The target was the SsgA family sporulation/cell division regulator from Nonomuraea typhae.

Target sequence: MREVTISQGLTMWTARHGDGGLHAWLHFDVDEPFEVELELLLDGSTFVSWVFDRSLLARGAEEPAGEGRVRIAPHVVPGFLLLELYLAGEGAEPIRCSASALVIADFVARTHVAAPLELAEGLAAVELEDFLVGLLGEGAA

Starting minibinder: MSFRFKLSPETSAQIEALSDDELADLVRAVAGRFPSSGDGRSAKRFSAMLALSSGPRVAAIVDEVERELRQ

Predicted complex (target, then binder):
Amino acid sequence: MREVTISQGLTMWTARHGDGGLHAWLHFDVDEPFEVELELLLDGSTFVSWVFDRSLLARGAEEPAGEGRVRIAPHVVPGFLLLELYLAGEGAEPIRCSASALVIADFVARTHVAAPLELAEGLAAVELEDFLVGLLGEGAA
Amino acid sequence: MSFRFKLSPETSAQIEALSDDELADLVRAVAGRFPSSGDGRSAKRFSAMLALSSGPRVAAIVDEVERELRQ
């Protein structure tokens, strides 16, 4: 099995967990080049994770981004990003936390070295067009 | 030089010639062929690629089908 993964540890600070913050990790797999996984260790040694589009990290660093379970925006404090992480379940209060913008930017840059977005998008585009051509040609043939 | 995703003009024209129902079926086929890993975000990328490479009619139908599939 061929695996190339990138993992980056980082601290996430919330008001509920004081100055010590929470341990978190960002994971990237070159075989899923559009996605990243954020894993968070909660009190009591419980792991929770979110899988979302890699581009959200870059967009959220510039302006509020995300419409799903992960929402990211620039923090009012320079050098930090604000994250809202929604747990499963209706009406659950999101985890609101902050993290170093530089650590996240470095992780994003490393994912682009390992799997350049242009290459990943190009391969996906070829795959999509091949599928569409097959469907449309079947109808005509 | 950088490449931006574009469907061929031939494929794009065929898609725009489909009826609304046929186009919705095509979008469903795309969503079924390219399933997401995790909570569905990867599948949305291929539908978004289709919508961005096409006109607003196709984009509206992509949005409608994705809303339907979420139920």
């Amino acid at each position: 099995m061929r695996e190339v993964t990138i993992s980056q540890g980082l601290t996430m600070w919330t008001a509920r967990h004081g100055d010590g913050g929470l341990h978190a990790w960002l994971h990237f797999d070159v075989d899923e080049p559009f996605e990243v996984e954020l894993e968070l260790l909660l009190d009591g040694s419980t792991f929770v994770s979110w899988v979302f589009d890699r581009s959200l990290l870059a967009r959220g660093a510039e302006e509020p981004a995300g419409e799903g379970r992960v929402r990211i925006a620039p923090h009012v404090v320079p050098g930090f990003l604000l994250l809202e992480l929604y747990l499963a379940g209706e009406g659950a209060e999101p985890i609101r936390c902050s993290a170093s913008a530089l650590v996240i930017a470095d992780f994003v840059a490393r994912t682009h070295v390992a799997a350049p977005l242009e290459l990943a998008e190009g391969l996906a585009a070829v795959e999509l067009e091949d599928f569409l051509v097959g469907l449309l040609g079947e109808g005509a043939a | 030089m950088s490449f931006r995703f574009k469907l061929s003009p031939e494929t794009s024209a065929q898609i725009e010639a489909l009826s609304d129902d046929e186009l919705a079926d095509l979008v469903r086929a795309v969503a079924g062929r390219f399933p997401s890993s995790g909570d569905g975000r990867s599948a949305k990328r291929f539908s978004a690629m289709l919508a961005l490479s096409s006109g607003p009619r196709v984009a509206a139908i992509v949005d409608e089908v994705e809303r339907e599939l979420r139920q």

All structures and binding outcomes here were computed rather than measured.

## Leu7His and Leu26Phe

In silico, the Leu7His/Leu26Phe variant's affinity declined relative to its parent, the starting design. Binder Leu7 had rested against target Glu129 and Leu132, and binder Leu26 against target Leu132 and Leu135. The variant could not be placed reliably. A polar histidine or a bulky phenylalanine may have suited these leucines poorly.

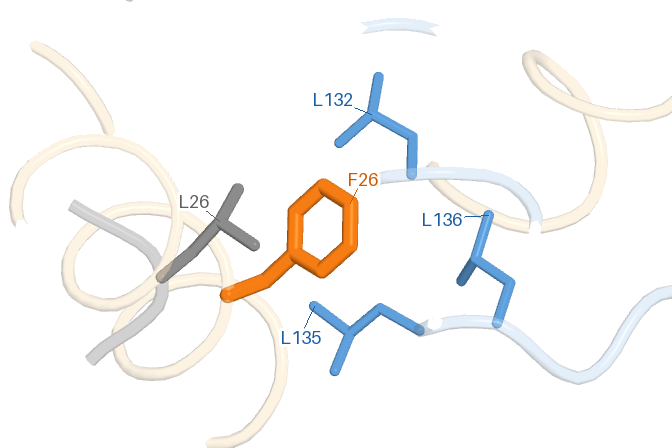
Leu26Phe, with the old side chain in gray, the new in orange, and target Leu132, Leu135 and Leu136 in blue. Here and below, any dashes link polar atoms that lie close in one sampled model; a bond that most other predictions lack is treated as absent in the text.

## Leu7Ile and Ile15Leu

By the model's reckoning, the Leu7Ile/Ile15Leu variant was about as good a binder as the parent, which stayed in place. Binder Ile7 still touched target Glu129 and Leu132, while Leu15 met target Leu136 more fully. Both swaps preserved size and hydrophobicity, probably explaining the tie.

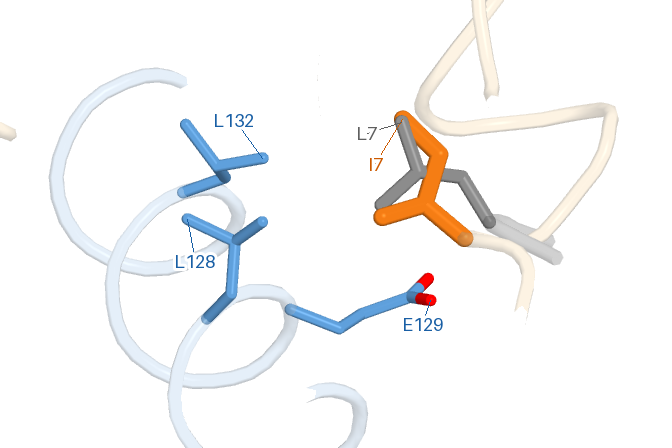
Leu7Ile beside target Leu128, Glu129 and Leu132, with the parent overlaid on the new pose.

## Arg33Ser and Arg41Gln

With Arg33Ser and Arg41Gln, the variant was predicted to roughly match the parent, and was not kept. Binder position 33 lost its salt bridge to target Glu127 but still touched Phe131. Position 41 moved from target Phe52 to Asp53. The salt bridge appeared dispensable in this pairing.

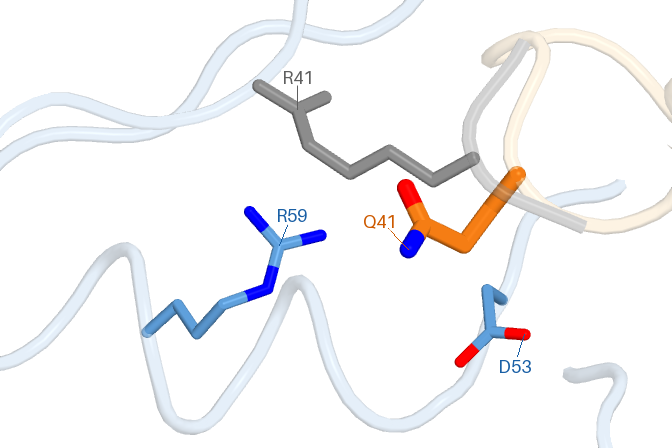
Arg41Gln near target Asp53 and Arg59, with the parent overlaid on the new pose.

## Ala29Gln

Upon Ala29Gln, the complex was predicted to form far more readily, and this variant became the parent. In the binder's second helix, alanine had touched target Phe131, whereas the longer glutamine reached Leu135. The binder also shifted, bringing its Ala43 and Lys44 against target Phe34 and hydrogen bonding its Ala43 backbone to target Asp53. Some packing was lost elsewhere, but the new seating may have contributed to the gain.

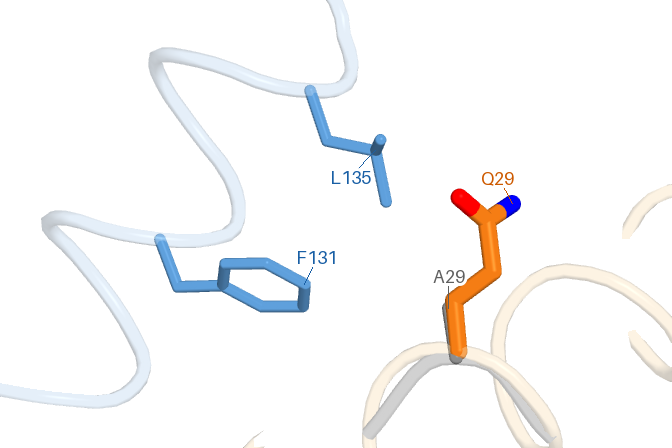
Ala29Gln beside target Phe131 and Leu135, with the previous parent overlaid on the new pose.

## Ser12Thr and Leu26Val

Modelled binding strength for Ser12Thr/Leu26Val seemed higher than for the parent, and both substitutions were carried forward. Binder position 12 had no lasting target contact either way. The smaller Val26 kept target Leu135 and released Leu132, while binder Ile15 settled onto target Leu132 and Leu136, and binder Gln29 added target Phe131. The helices may have fitted better, though neither substitution was tested alone.

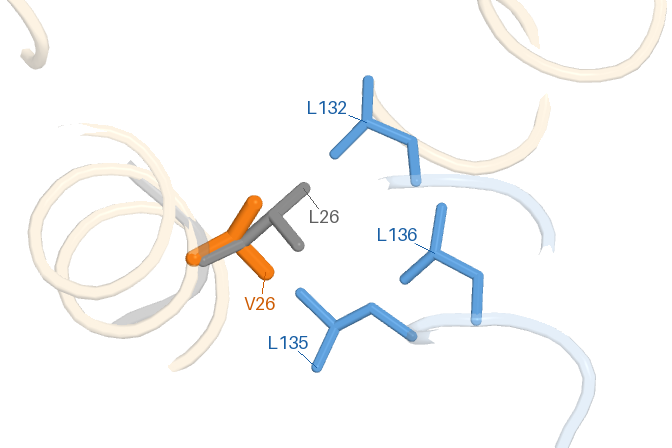
Leu26Val beside target Leu132, Leu135 and Leu136.

## Ser8Ala

The Ser8Ala variant's computed affinity fell below the parent's. This binder loop residue had hydrogen bonded to target Glu129 through both backbone and side chain. Alanine, lacking a hydroxyl, kept only the backbone bond. Salt bridges from binder Asp39 to target Arg69 and binder Arg41 to target Glu35 also vanished, so the cost may not have been purely local.

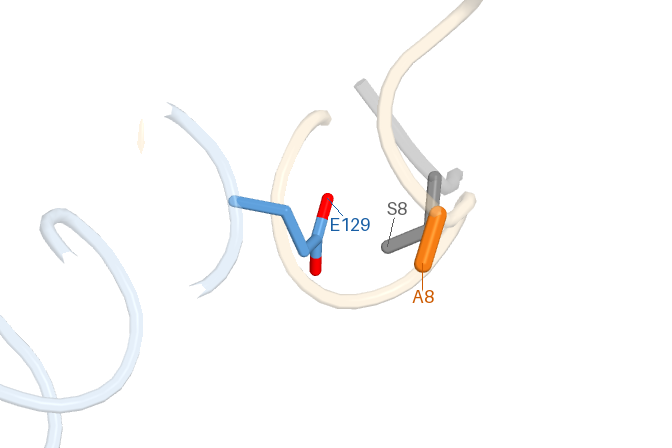
Ser8Ala beside target Glu129.

## Arg4Asp and Gln29Ala

The model rated Arg4Asp/Gln29Ala a weaker binder than the parent. Binder Arg4 had only grazed target Glu121, and aspartate made no persistent contact. Binder Ala29 still touched target Phe131 and Leu135, but the Ser42 backbone lost its bond to target Asp53. The decline fitted glutamine's earlier benefit, although adding negative charge near an acidic surface could also have hurt.

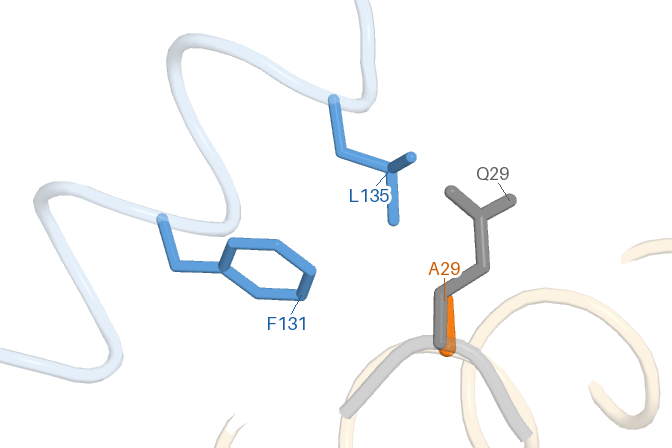
Gln29Ala beside target Phe131 and Leu135.

## Ser42Ala

Ser42Ala was predicted to leave the parent by far the better binder. Serine's backbone had hydrogen bonded to target Asp53, while alanine held no stable contact. The binder shifted, its Ala43 losing target Asp53 and its Lys44 losing target Glu32 and Phe34. Since only a hydroxyl was removed, that group may have helped shape the loop.

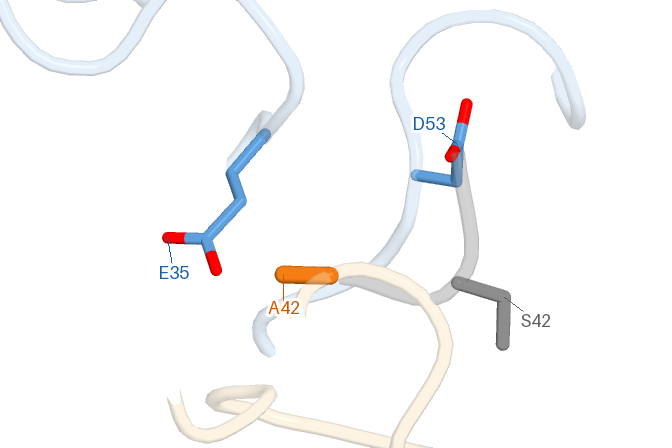
Ser42Ala near target Glu35 and Asp53.

## Ser36Gly

With Ser36Gly, the modelled complex formed far less readily than the parent's. Binder Ser36 had no regular target partner, and glycine merely brushed target Glu35. Yet nearby binder Asp39 and Arg41 lost their salt bridges to target Arg69 and Glu35, respectively. Glycine's flexibility plausibly loosened the loop that presented them.

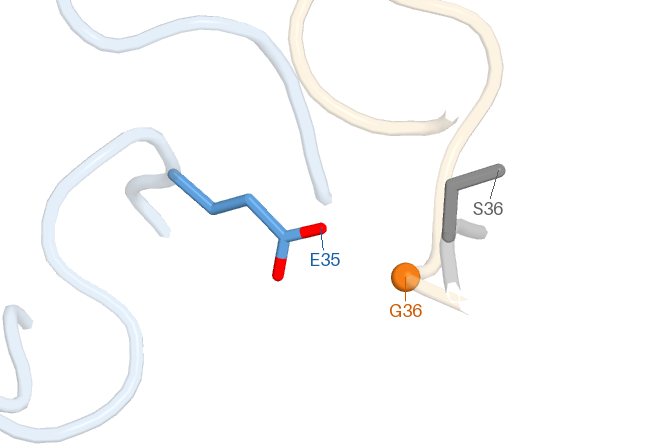
Ser36Gly near target Glu35, with the parent overlaid on the new pose.

## Arg33Lys and Leu50Phe

Predicted binding strength for Arg33Lys/Leu50Phe seemed lower than for the parent. Binder Lys33 preserved the salt bridge to target Glu127 and the contact with Phe131. Position 50, in the third helix, had no consistent target contact either way. Binder Asp39 traded target Arg69 for Arg59, but the contacts did not reveal which substitution was responsible.

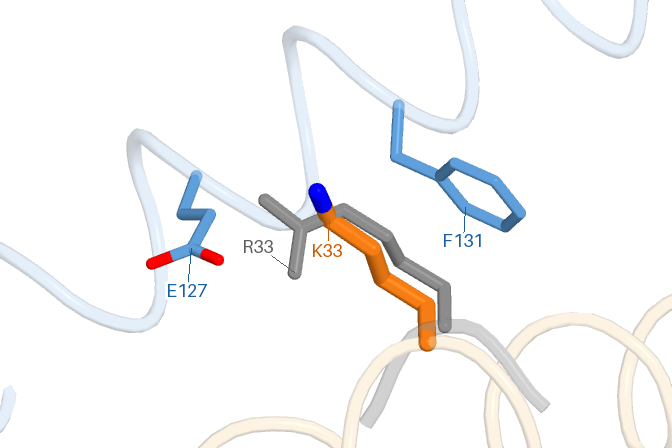
Arg33Lys beside target Glu127 and Phe131.

## Ser36Gly and Ser42Ala

In silico, affinity for Ser36Gly/Ser42Ala dropped far below the parent's. Binder Ala42 lay against target Glu35, which Gly36 only skimmed. The pose moved, and binder positions 42 and 43 lost their backbone bonds to target Asp53. Each substitution had been costly alone, and neither rescued the other.

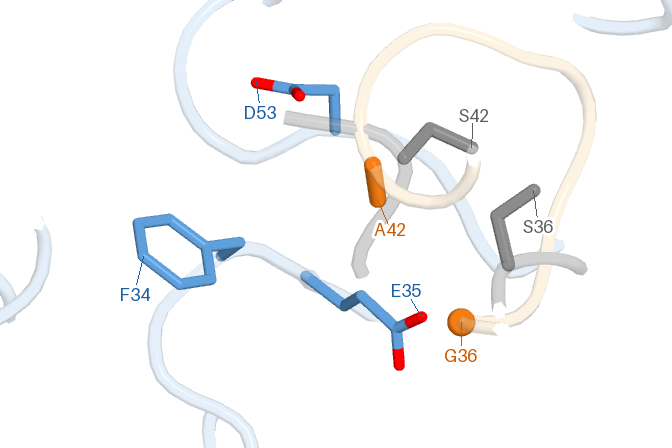
Ser42Ala and Ser36Gly near target Phe34, Glu35 and Asp53, with the parent overlaid on the new pose.

## Val30Phe

By the model's reckoning, Val30Phe made a much weaker binder than the parent. Valine, in the second helix, had sat against target Leu128 and Phe131. Phenylalanine reached Leu132 as well, but the binder shifted, its Gln29 losing target Phe131 and its Arg33 losing the salt bridge to target Glu127. The ring was probably too large to let its neighbors stay seated.

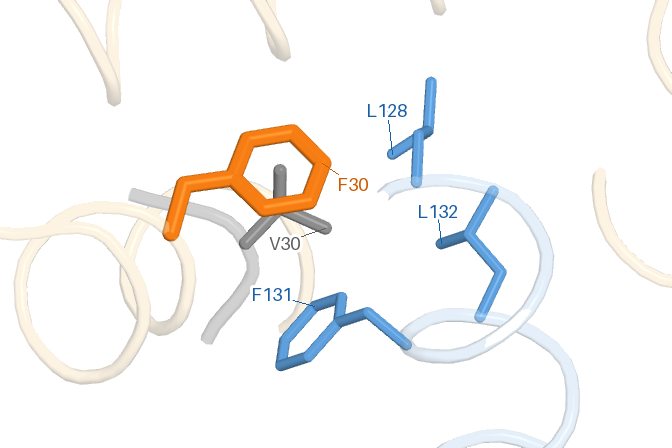
Val30Phe beside target Leu128, Phe131 and Leu132, with the parent overlaid on the new pose.

## Arg4Tyr and Phe34Leu

With Arg4Tyr and Phe34Leu, the variant was expected to bind far less well than the parent. Binder Phe34 had covered target Glu127 and Leu128, while binder Arg4 had hardly reached the target. No dependable pose emerged. Losing the aromatic ring was a plausible cause, but the tyrosine could not be ruled out.

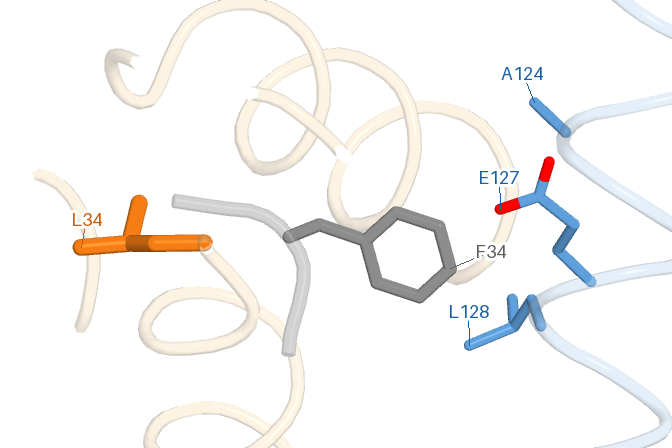
Phe34Leu near target Ala124, Glu127 and Leu128, with the variant overlaid on the parent's pose.

## Ser8Ala and Arg33Lys

Upon Ser8Ala and Arg33Lys, the complex was predicted to form more readily, and this variant became the parent. Binder Ala8 kept only its backbone bond to target Glu129, and Lys33 retained target Glu127 and Phe131. Farther along, binder Asp39 left target Arg69, while Ser37 met target Phe52 and Gly38 formed backbone-to-backbone hydrogen bonds with target Val51 and Arg69.

Both substitutions had appeared in losing variants. The rearranged loop may explain their joint success, though why the pair produced it was unclear.

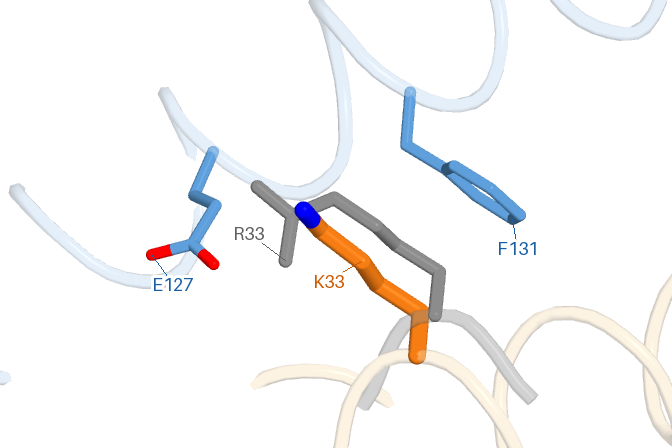
Arg33Lys with target Glu127 and Phe131.

## Asp39Ser

Computed binding strength for Asp39Ser seemed far lower than for the parent. Despite lying near target Asp53, this loop aspartate had formed a salt bridge with target Arg59, nestled against Phe52 and Leu56, and paired its backbone with Glu67 and Gly68. Serine made only glancing contacts, and binder Ser37 and Gly38 lost contacts too. The carboxylate probably helped anchor the loop.

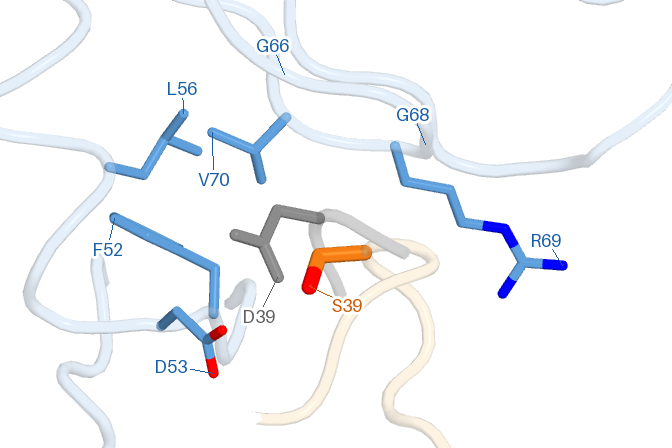
Asp39Ser among target Phe52, Asp53, Leu56, Gly68 and Arg69.

## Gln14Ile and Ser37Tyr

In silico, the Gln14Ile/Ser37Tyr variant's affinity declined sharply relative to the parent. Binder position 14, in the first helix, still touched target Leu136. Binder Tyr37 kept target Phe52 and added Val51 and a hydrogen bond to Glu35. However, binder Gly38 lost its backbone bonds to target Val51, Arg69 and Val70. The tyrosine may have pried the loop away, though its effect was not isolated.

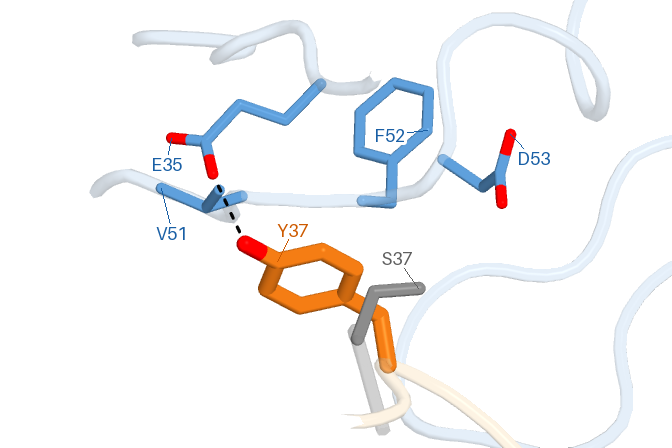
Ser37Tyr among target Glu35, Val51, Phe52 and Asp53.

## What the target asked of a binder

The best design carried Ser8Ala, Ser12Thr, Leu26Val, Ala29Gln and Arg33Lys. It was predicted to bind far better than the start, with a confidently modelled interface.

Final sequence: MSFRFKLAPETTAQIEALSDDELADVVRQVAGKFPSSGDGRSAKRFSAMLALSSGPRVAAIVDEVERELRQ

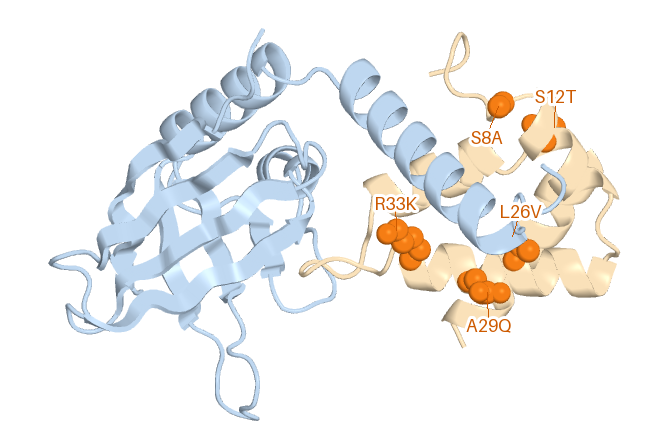
The final complex, with the target in pale blue, the binder in pale orange and the substituted side chains as orange spheres.

The predictions favored moderately sized hydrophobic side chains against the target's helical strip of Leu128, Phe131, Leu132, Leu135 and Leu136. Binder Leu7, Ile15, Val26 and Val30 supplied these, alongside aromatic Phe34 and Gln29, the clearest single gain. At the strip's edge, binder Thr11 and the Ala8 backbone hydrogen bonded to target Glu129. Binder Lys33 and Lys44 offered positive charge to target Glu127, with Lys44 also reaching target Glu32 and Phe34.

Around target Val51 to Val70, the predictions favored a close-fitting binder loop, with a small residue at 37, backbone pairing at Gly38 and an acidic Asp39 facing target Arg59. They also favored keeping binder Ser36 and Ser42, perhaps for loop shape. They disfavored a bulky ring at binder position 30 and, less certainly because those substitutions came in pairs, rings at 26 or 37, histidine at 7 and leucine at 34.